# Shaping a nanobody against a citrus leucine-rich repeat protein

The target was a leucine-rich repeat-containing N-terminal plant-type domain-containing protein from Citrus unshiu, possibly a single domain of it.

Target sequence: MSSILDIRLTNNRLSGELPKNICNYLPYLKALFLDKNMLHGKIPSALSKCKQLQQLNLQFNNLSGAIPKEIGNLTMLKGIYLEYNKLHSEIPHEIANLRI

The binder was a nanobody of 126 residues, numbered here sequentially rather than by an antibody scheme.

Starting sequence: QVQLQESGGGLVMTGGSLRLSCAVSGRTFSRYAMAWFRQAPGKEREFVSGMSPTGSFTYSADSVKDRFTISRDKTKNTVYLQMNSLKPEDTAVYYCAAAKSEGGIFSVGEDDFDYWGQGTQVTVSS

Computed backbone of the complex, before any changes:
């Protein structure tokens, strides 16, 4: 529904989990910066539905679990920043093959 | 420029272990995704294991996934490959490689790696 292209909420003390339906409401999202917050839970695989996404920064949170392989479907990604979380260290093959 | 020097290769029996080291010159160690490749006689060079510039994320080829572990020591500017449960099929020249990573991830394709070491021979006997 929204034409929002950028969400930049770095260092805003946000808590809770990433909404699984964020791409349903923000289909044109190009940049998602939520780094330096207190987010927890898993990275939702549905984030791959944000087909225009170029920048994804989730560093410095408390995110857990594996990085979803479906993130590799985001072929427009130019930057993906996931360090400083509780994520599994092994990266899915689909993400390791992204050309950034 | 980055210079890479491998060491720690040698002869080992099936089931044995080796740890390879890759010394990385310069103070820019954290800028590079690091990887190990190998080339067996008569075969093309293949990816073995790699890591992101900070070392937080790793990826390994399926053939070595549960036996080999890549790691690093920031204070020594050194990347390691711990090789356990070695098989004759692991016999190869092992190369350390570096790629500048600006997106926070790494590549497994050899064409994406700009800097290479000279290689160290690993021979696994029956």
């Amino acid at each position: 529904m929204s034409s929002i292209l950028d969400i930049r909420l770095t260092n805003n003390r946000l808590s809770g989990e990433l909404p699984k339906n964020i791409c349903n409401y923000l289909p044109y999202l190009k940049a998602l910066f939520l780094d330096k917050n207190m987010l927890h839970g898993k990275i939702p695989s549905a984030l791959s539905k944000c087909k225009q996404l170029q920048q994804l920064n989730l560093q410095f949170n408390n995110l857990s679990g594996a990085i979803p392989k479906e993130i590799g479907n985001l072929t427009m990604l130019k930057g993906i920043y996931l360090e400083y979380n509780k994520l599994h260290s092994e990266i899915p093959h689909e993400i390791a093959n992204l050309r950034i | 420029q980055v210079q890479l020097q491998e060491s720690g290769g040698g002869l080992v029996m099936t089931g044995g272990s080796l740890r390879l080291s890759c010394a990385v010159s310069g103070r820019t160690f954290s800028r590079y995704a690091m990887a190990w490749f190998r080339q067996a006689p008569g075969k093309e060079r293949e990816f073995v294991s790699g890591m992101s510039p900070t070392g937080s994320f790793t990826y390994s080829a399926d053939s070595v996934k549960d036996r080999f572990t890549i790691s690093r020591d920031k204070t020594k500017n050194t990347v390691y490959l711990q090789m356990n449960s070695l098989k004759p099929e692991d016999t190869a020249v092992y190369y350390c490689a570096a790629a500048k990573s600006e997106g926070g991830i790494f590549s497994v394709g050899e064409d994406d790696f700009d800097y290479w070491g000279q290689g160290t021979q690993v021979t696994v006997s029956s």

The site lay toward the target's C terminus and comprised a short strand at G79 to Y81, a helical turn around H93 to N97, and neighbouring loops. All structures and changes in binding were computed from modelled interfaces, not measured.

## The CDR2 and CDR3 loops

The first variant combined F57I in CDR2 with G103F in CDR3. Neither original residue had assignable contacts, because the starting design could not be placed reliably on the target. The pair was predicted to make the binder less potent. Its placement stayed uncertain, leaving no structural explanation, and it was dropped.

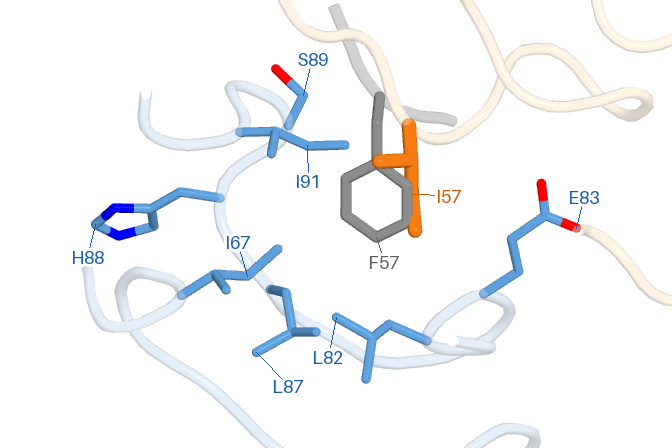
F57I near target I67, L82 and I91, with the old side chain gray, the new one orange and target residues blue. Only one of the repeated predictions is pictured each time, with dashes for its possible hydrogen bonds; the text goes by what most predictions agree on, which may be fewer bonds.

T58E put an acid in place of a CDR2 threonine whose partners were likewise unknown. It disfavored predicted binding relative to the start, again without a dependable pose, and was set aside.

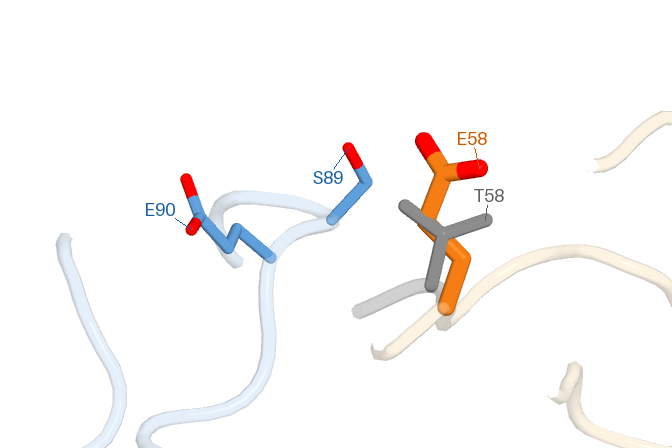
T58E beside target S89 and E90.

T54Y, T58V and G104K together replaced small residues with no established contacts. Against the starting design, they were predicted to give a poorer binder and were discarded. The complex remained ill defined, and no single substitution could be blamed.

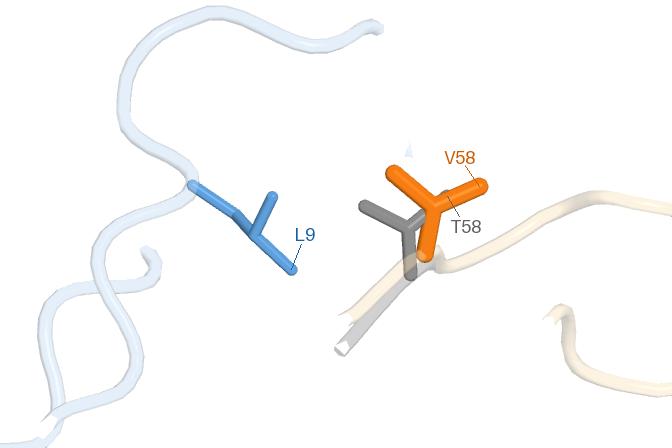
T58V near target L9, with the old binder laid onto the new pose.

D112T removed a negative charge from CDR3, at another position with no known partners. It rendered the binder far more potent in the prediction, and this variant became the best design so far. The nanobody now had a defined pose, yet T112 made no consistent contact with the target. The effect may have been indirect, perhaps through the shape of the loop.

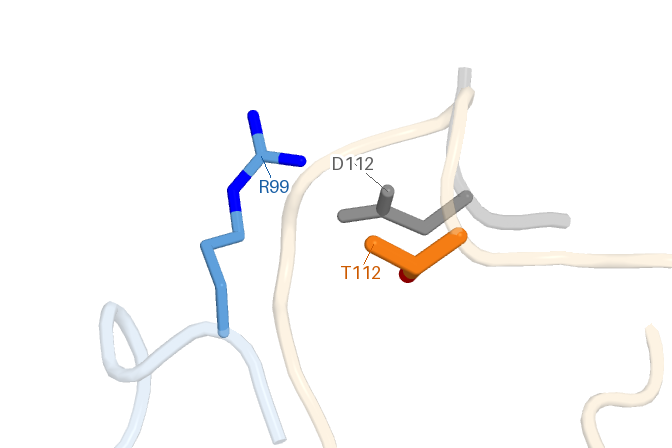
D112T near target R99.

On that background, S107F and T112Y introduced aromatic rings where binder S107 had grazed target A96, L98 and R99 and T112 had lacked a steady partner. The pair strongly disfavored modelled binding and was rejected. The pose became uncertain, possibly because one or both rings were too bulky.

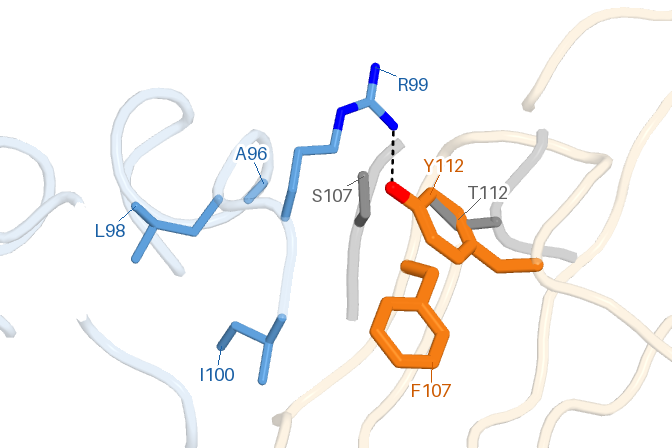
S107F and T112Y with target A96, L98, R99 and I100.

G104F replaced a glycine that lightly touched target I80, Y81 and E83. Against the best design so far, it was predicted to leave a much poorer binder, so glycine stayed. No reliable placement survived, suggesting that a large ring fitted badly so close to the target strand.

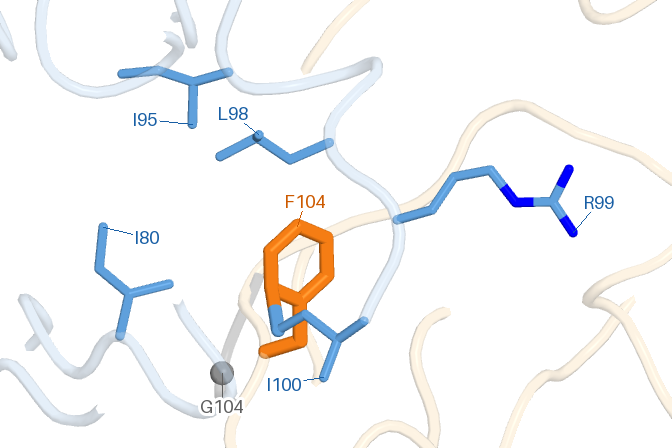
G104F with target I80, I95, L98, R99 and I100.

## The backbone pairing and its hydrophobic neighbours

T58W altered a residue whose backbone was hydrogen bonded to the backbones of target S89 and I91. It was predicted to increase potency and was carried forward. W58 kept the pairing and laid its side chain against target H88, S89 and E90, while the backbones of binder T54 and S56 gained hydrogen bonds to target E83 and S89, respectively. The broad indole probably covered surface that threonine, or the glutamate and valine tried earlier, could not.

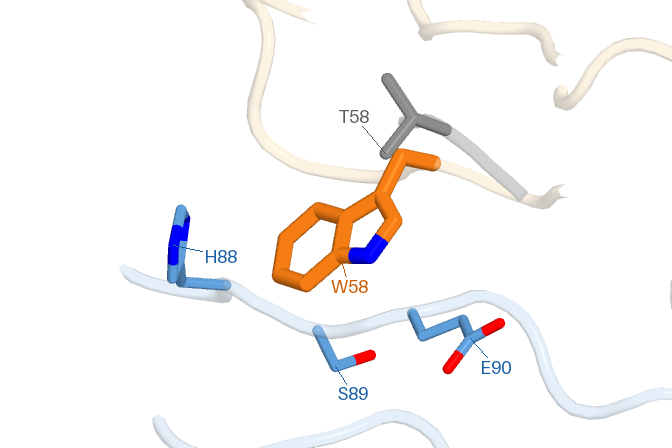
T58W beside target H88, S89 and E90.

Y59M replaced a tyrosine that rested against target I91, H93 and A96 and hydrogen bonded to H93. The substitution disfavored computed binding and was not kept. Methionine retained only the A96 contact, so a flexible chain without a hydroxyl apparently could not stand in for the ring.

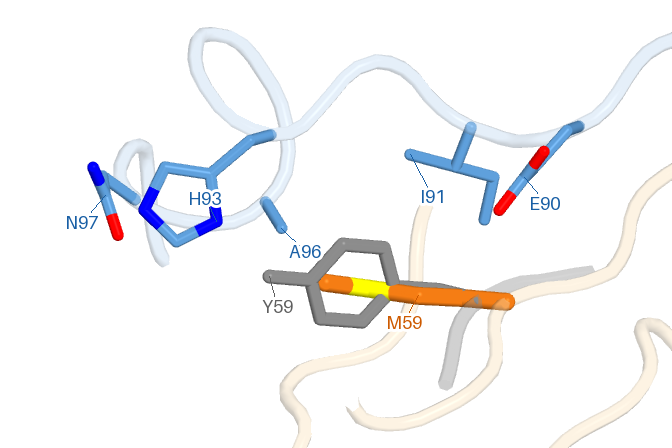
Y59M with target I91, H93 and A96.

F106V shrank a CDR3 residue in contact with target I91. It was predicted to leave binding about unchanged, and the best design so far kept phenylalanine. Valine still reached I91, although binder I105 lost its backbone hydrogen bond with target I80. The full ring seemed dispensable.

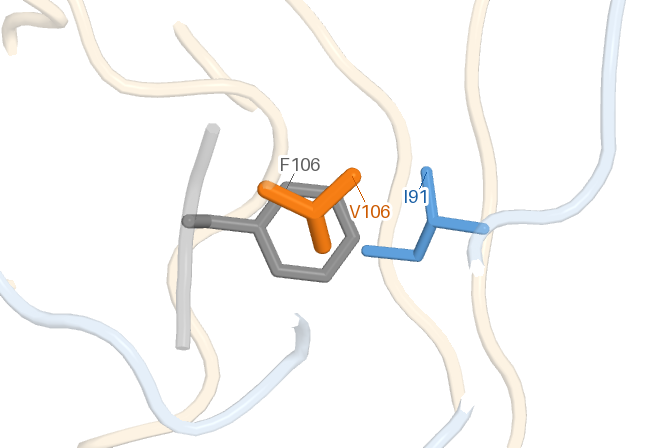
F106V beside target I91.

S52L, T54I and F57L were made together. Binder S52 and T54 had hydrogen bonded to target E83, T54 had also leaned on E83 and Y84, and F57 had nestled among target I67, L82, E83, L87 and I91. The variant was predicted to be far less potent and was dropped. It had no trustworthy pose. Removing hydroxyls around a carboxylate was a plausible cause, though the substitutions were not separated.

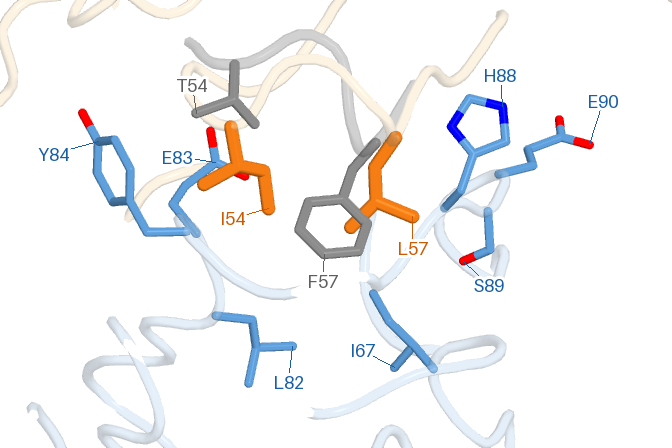
F57L and T54I near target I67, E83 and Y84, with the variant laid onto the earlier design's pose.

F57V changed only the phenylalanine in that largely hydrophobic patch. It strongly disfavored predicted binding and was rejected. The pose again became uncertain, perhaps because a short, beta-branched side chain could not reach across the patch.

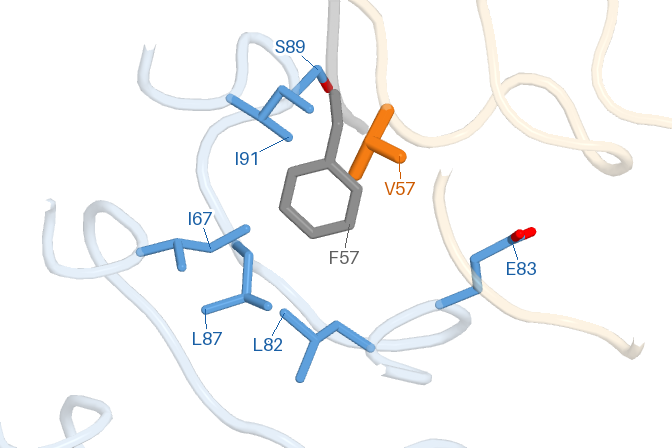
F57V among target I67, L82, L87 and I91.

## The target strand and the loop that follows

E102P, G104D and I105Y remodelled CDR3. Binder E102 had brushed target Q59 and Y81, and G104 had brushed I80 and Y81. Binder I105 had paired with the backbone of target I80 and pressed against I80, L82 and I91. The combination was predicted to give a poorer binder and was discarded. P102 had no steady partner, D104 skimmed target I100, and Y105 lay against target E83. Binder F106 gained contacts with target I80 and I95, but these apparently did not offset the losses.

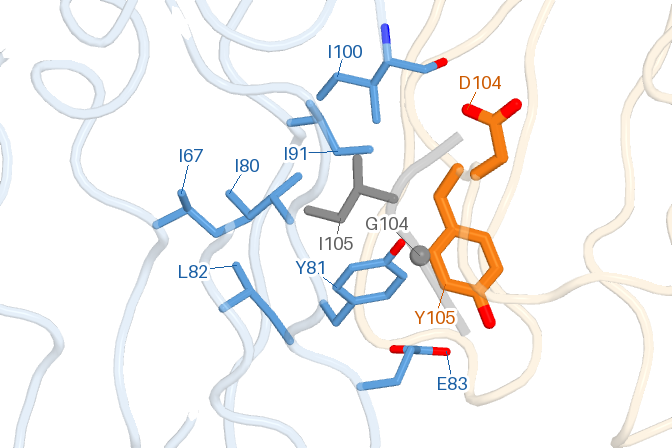
I105Y and G104D with target I80, E83, I91 and I100.

G104D was then tried alone, at the glycine lying lightly against target I80 and Y81. Predicted potency was about equal, and the substitution was not adopted. Aspartate contacted Y81 and formed a salt bridge with target R99, while binder F106 reached R99 and binder V108 reached R99 and I100. However, binder K65 lost its salt bridge with target E90, so gains and losses may have cancelled.

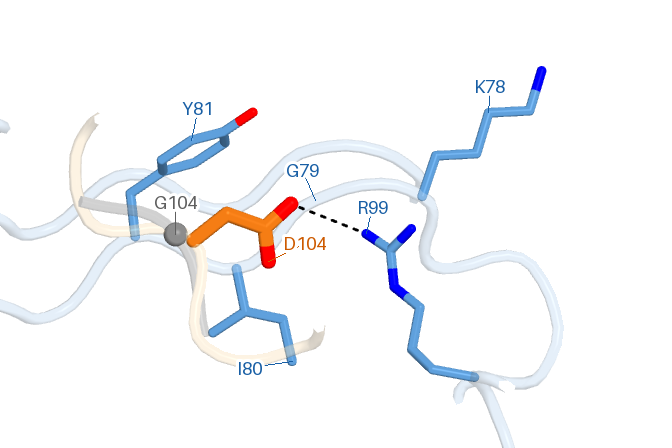
G104D with target I80, Y81 and R99.

F57L and E102K changed the ring in the patch around target I67 and I91 and reversed a charge near target Q59 and Y81. Together they favored modelled binding, and both were carried forward. L57 contacted target I67, S89 and I91, and K102 took over the backbone bond to target I80 from binder I105. Binder S52 gained packing against target E83, S56 traded its backbone bond with target S89 for a hydrogen bond to E83, and W58 gained a bond to S89 while leaving target H88. Leucine probably preserved reach that valine lacked, but neither substitution could be credited alone.

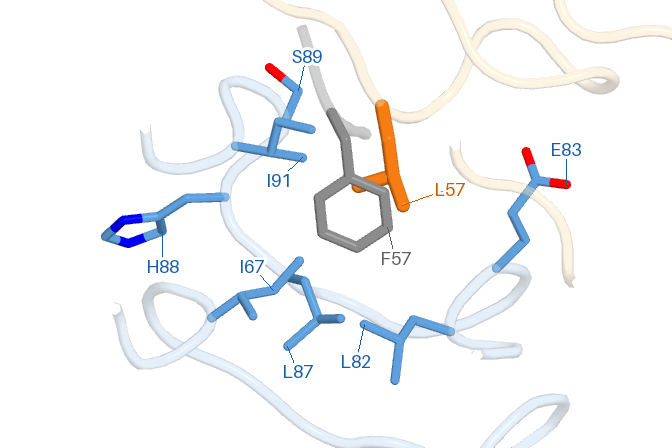
F57L among target I67, L82, S89 and I91.

G55T added a side chain to a CDR2 glycine in marginal contact with target E83. Against the best design so far, it was predicted to leave a far poorer binder and was rejected. T55 found no lasting partner, and binder G103 lost a backbone hydrogen bond with target Y81. Glycine may have allowed a turn conformation that threonine strained.

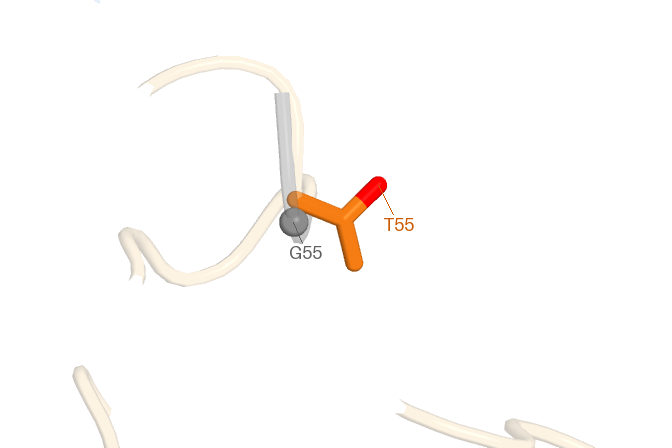
G55T, with the old binder laid onto the new pose and no target residue close enough to draw.

T54D replaced the threonine that hydrogen bonded to target E83 and lay against E83 and Y84. It lowered predicted potency, so threonine stayed. Aspartate kept the packing and the backbone bond but set a negative charge beside E83, and binder S52 and S56 lost their bonds to that glutamate. Repulsion probably disrupted the hydroxyl network.

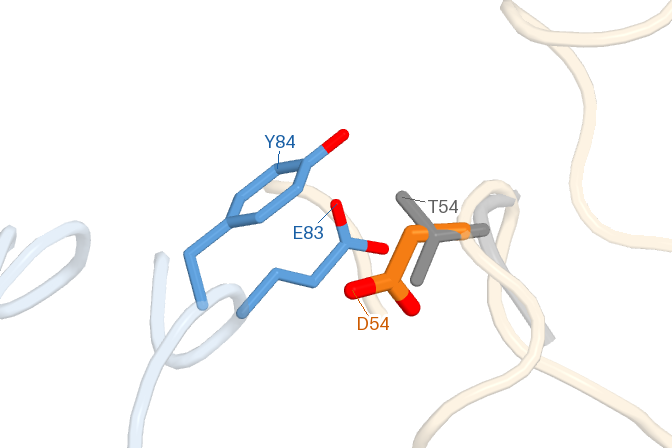
T54D beside target E83 and Y84.

## The helical turn and the periphery

F106V, at the ring touching target I91, was tried again with L57 and K102 present. This time it favored predicted binding and was kept. Valine only skimmed target I91 and A96, binder T112 gained contact with target I100, and binder G103 lost its backbone bond with target Y81. The smaller residue may have let CDR3 settle differently, with a benefit that depended on the surrounding sequence.

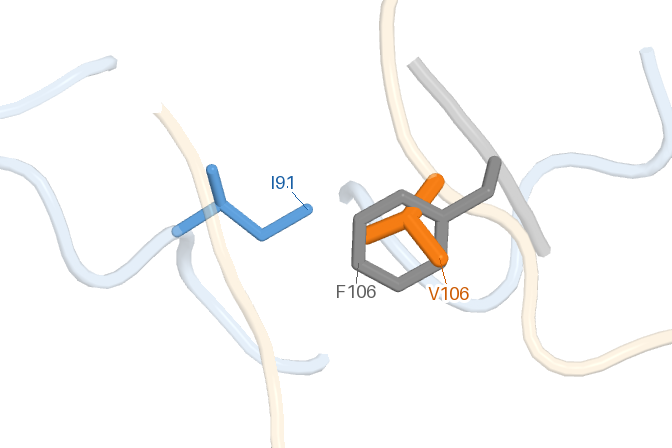
F106V next to target I91.

T28I and S30D in CDR1 were combined with F113Y in CDR3, all at positions without a regular target contact. They were predicted to give a better binder and were retained. D30 lightly touched target Y84, I28 and Y113 still lacked steady partners, and binder I105 gained packing against target I91. These small changes did not clearly explain the gain.

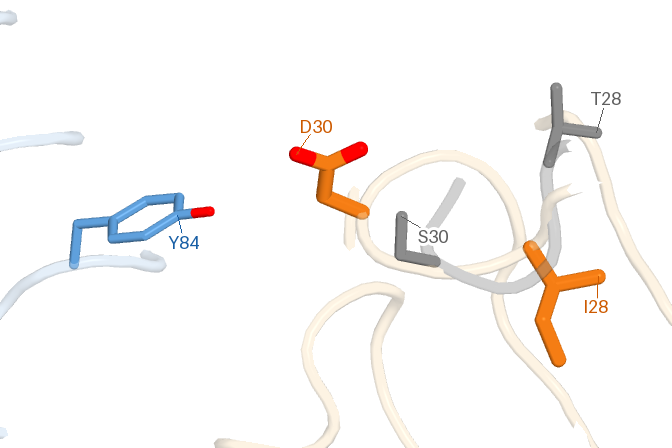
S30D and T28I with target Y84.

## The assembled interface

The best design overall carried T28I, S30D, F57L, T58W, E102K, F106V, D112T and F113Y. It was predicted to bind far better than the start, with a confidently modelled interface.

Final sequence: QVQLQESGGGLVMTGGSLRLSCAVSGRIFDRYAMAWFRQAPGKEREFVSGMSPTGSLWYSADSVKDRFTISRDKTKNTVYLQMNSLKPEDTAVYYCAAAKSKGGIVSVGEDTYDYWGQGTQVTVSS

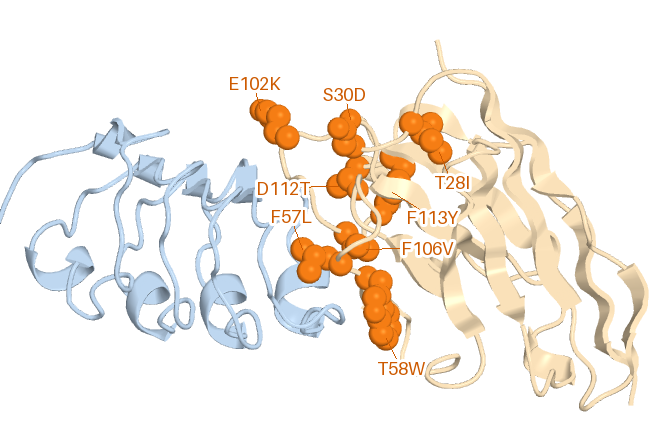
The whole final complex, with the target pale blue, the binder pale orange and side chains that differ from the start as orange spheres.

The predictions favored an interface built around CDR2. Small hydroxyl residues at binder positions 52, 54 and 56 surrounded target E83, with glycine at 55. Leucine or phenylalanine at 57 reached target I67 and I91, tryptophan at 58 covered target S89 and E90 alongside the backbone pairing, and tyrosine at 59 spanned target I91, P92, H93 and A96. Framework K65 complemented target E90.

In CDR3, the preferred model placed aliphatic I105 and V106 against target I91 and bonded the backbone of K102 to target Y81. Binder S107 and V108 bonded to the backbones of target L98 and A96, acidic D111 paired with target R99, and a neutral threonine at 112 lay against target R99 and I100.

The predictions argued against an acid or, less certainly, hydrophobic replacements for the hydroxyls beside target E83. In the binder, they also disfavored threonine at 55, a short branched residue at 57, methionine in place of the ring at 59 and a bulky aromatic at 104.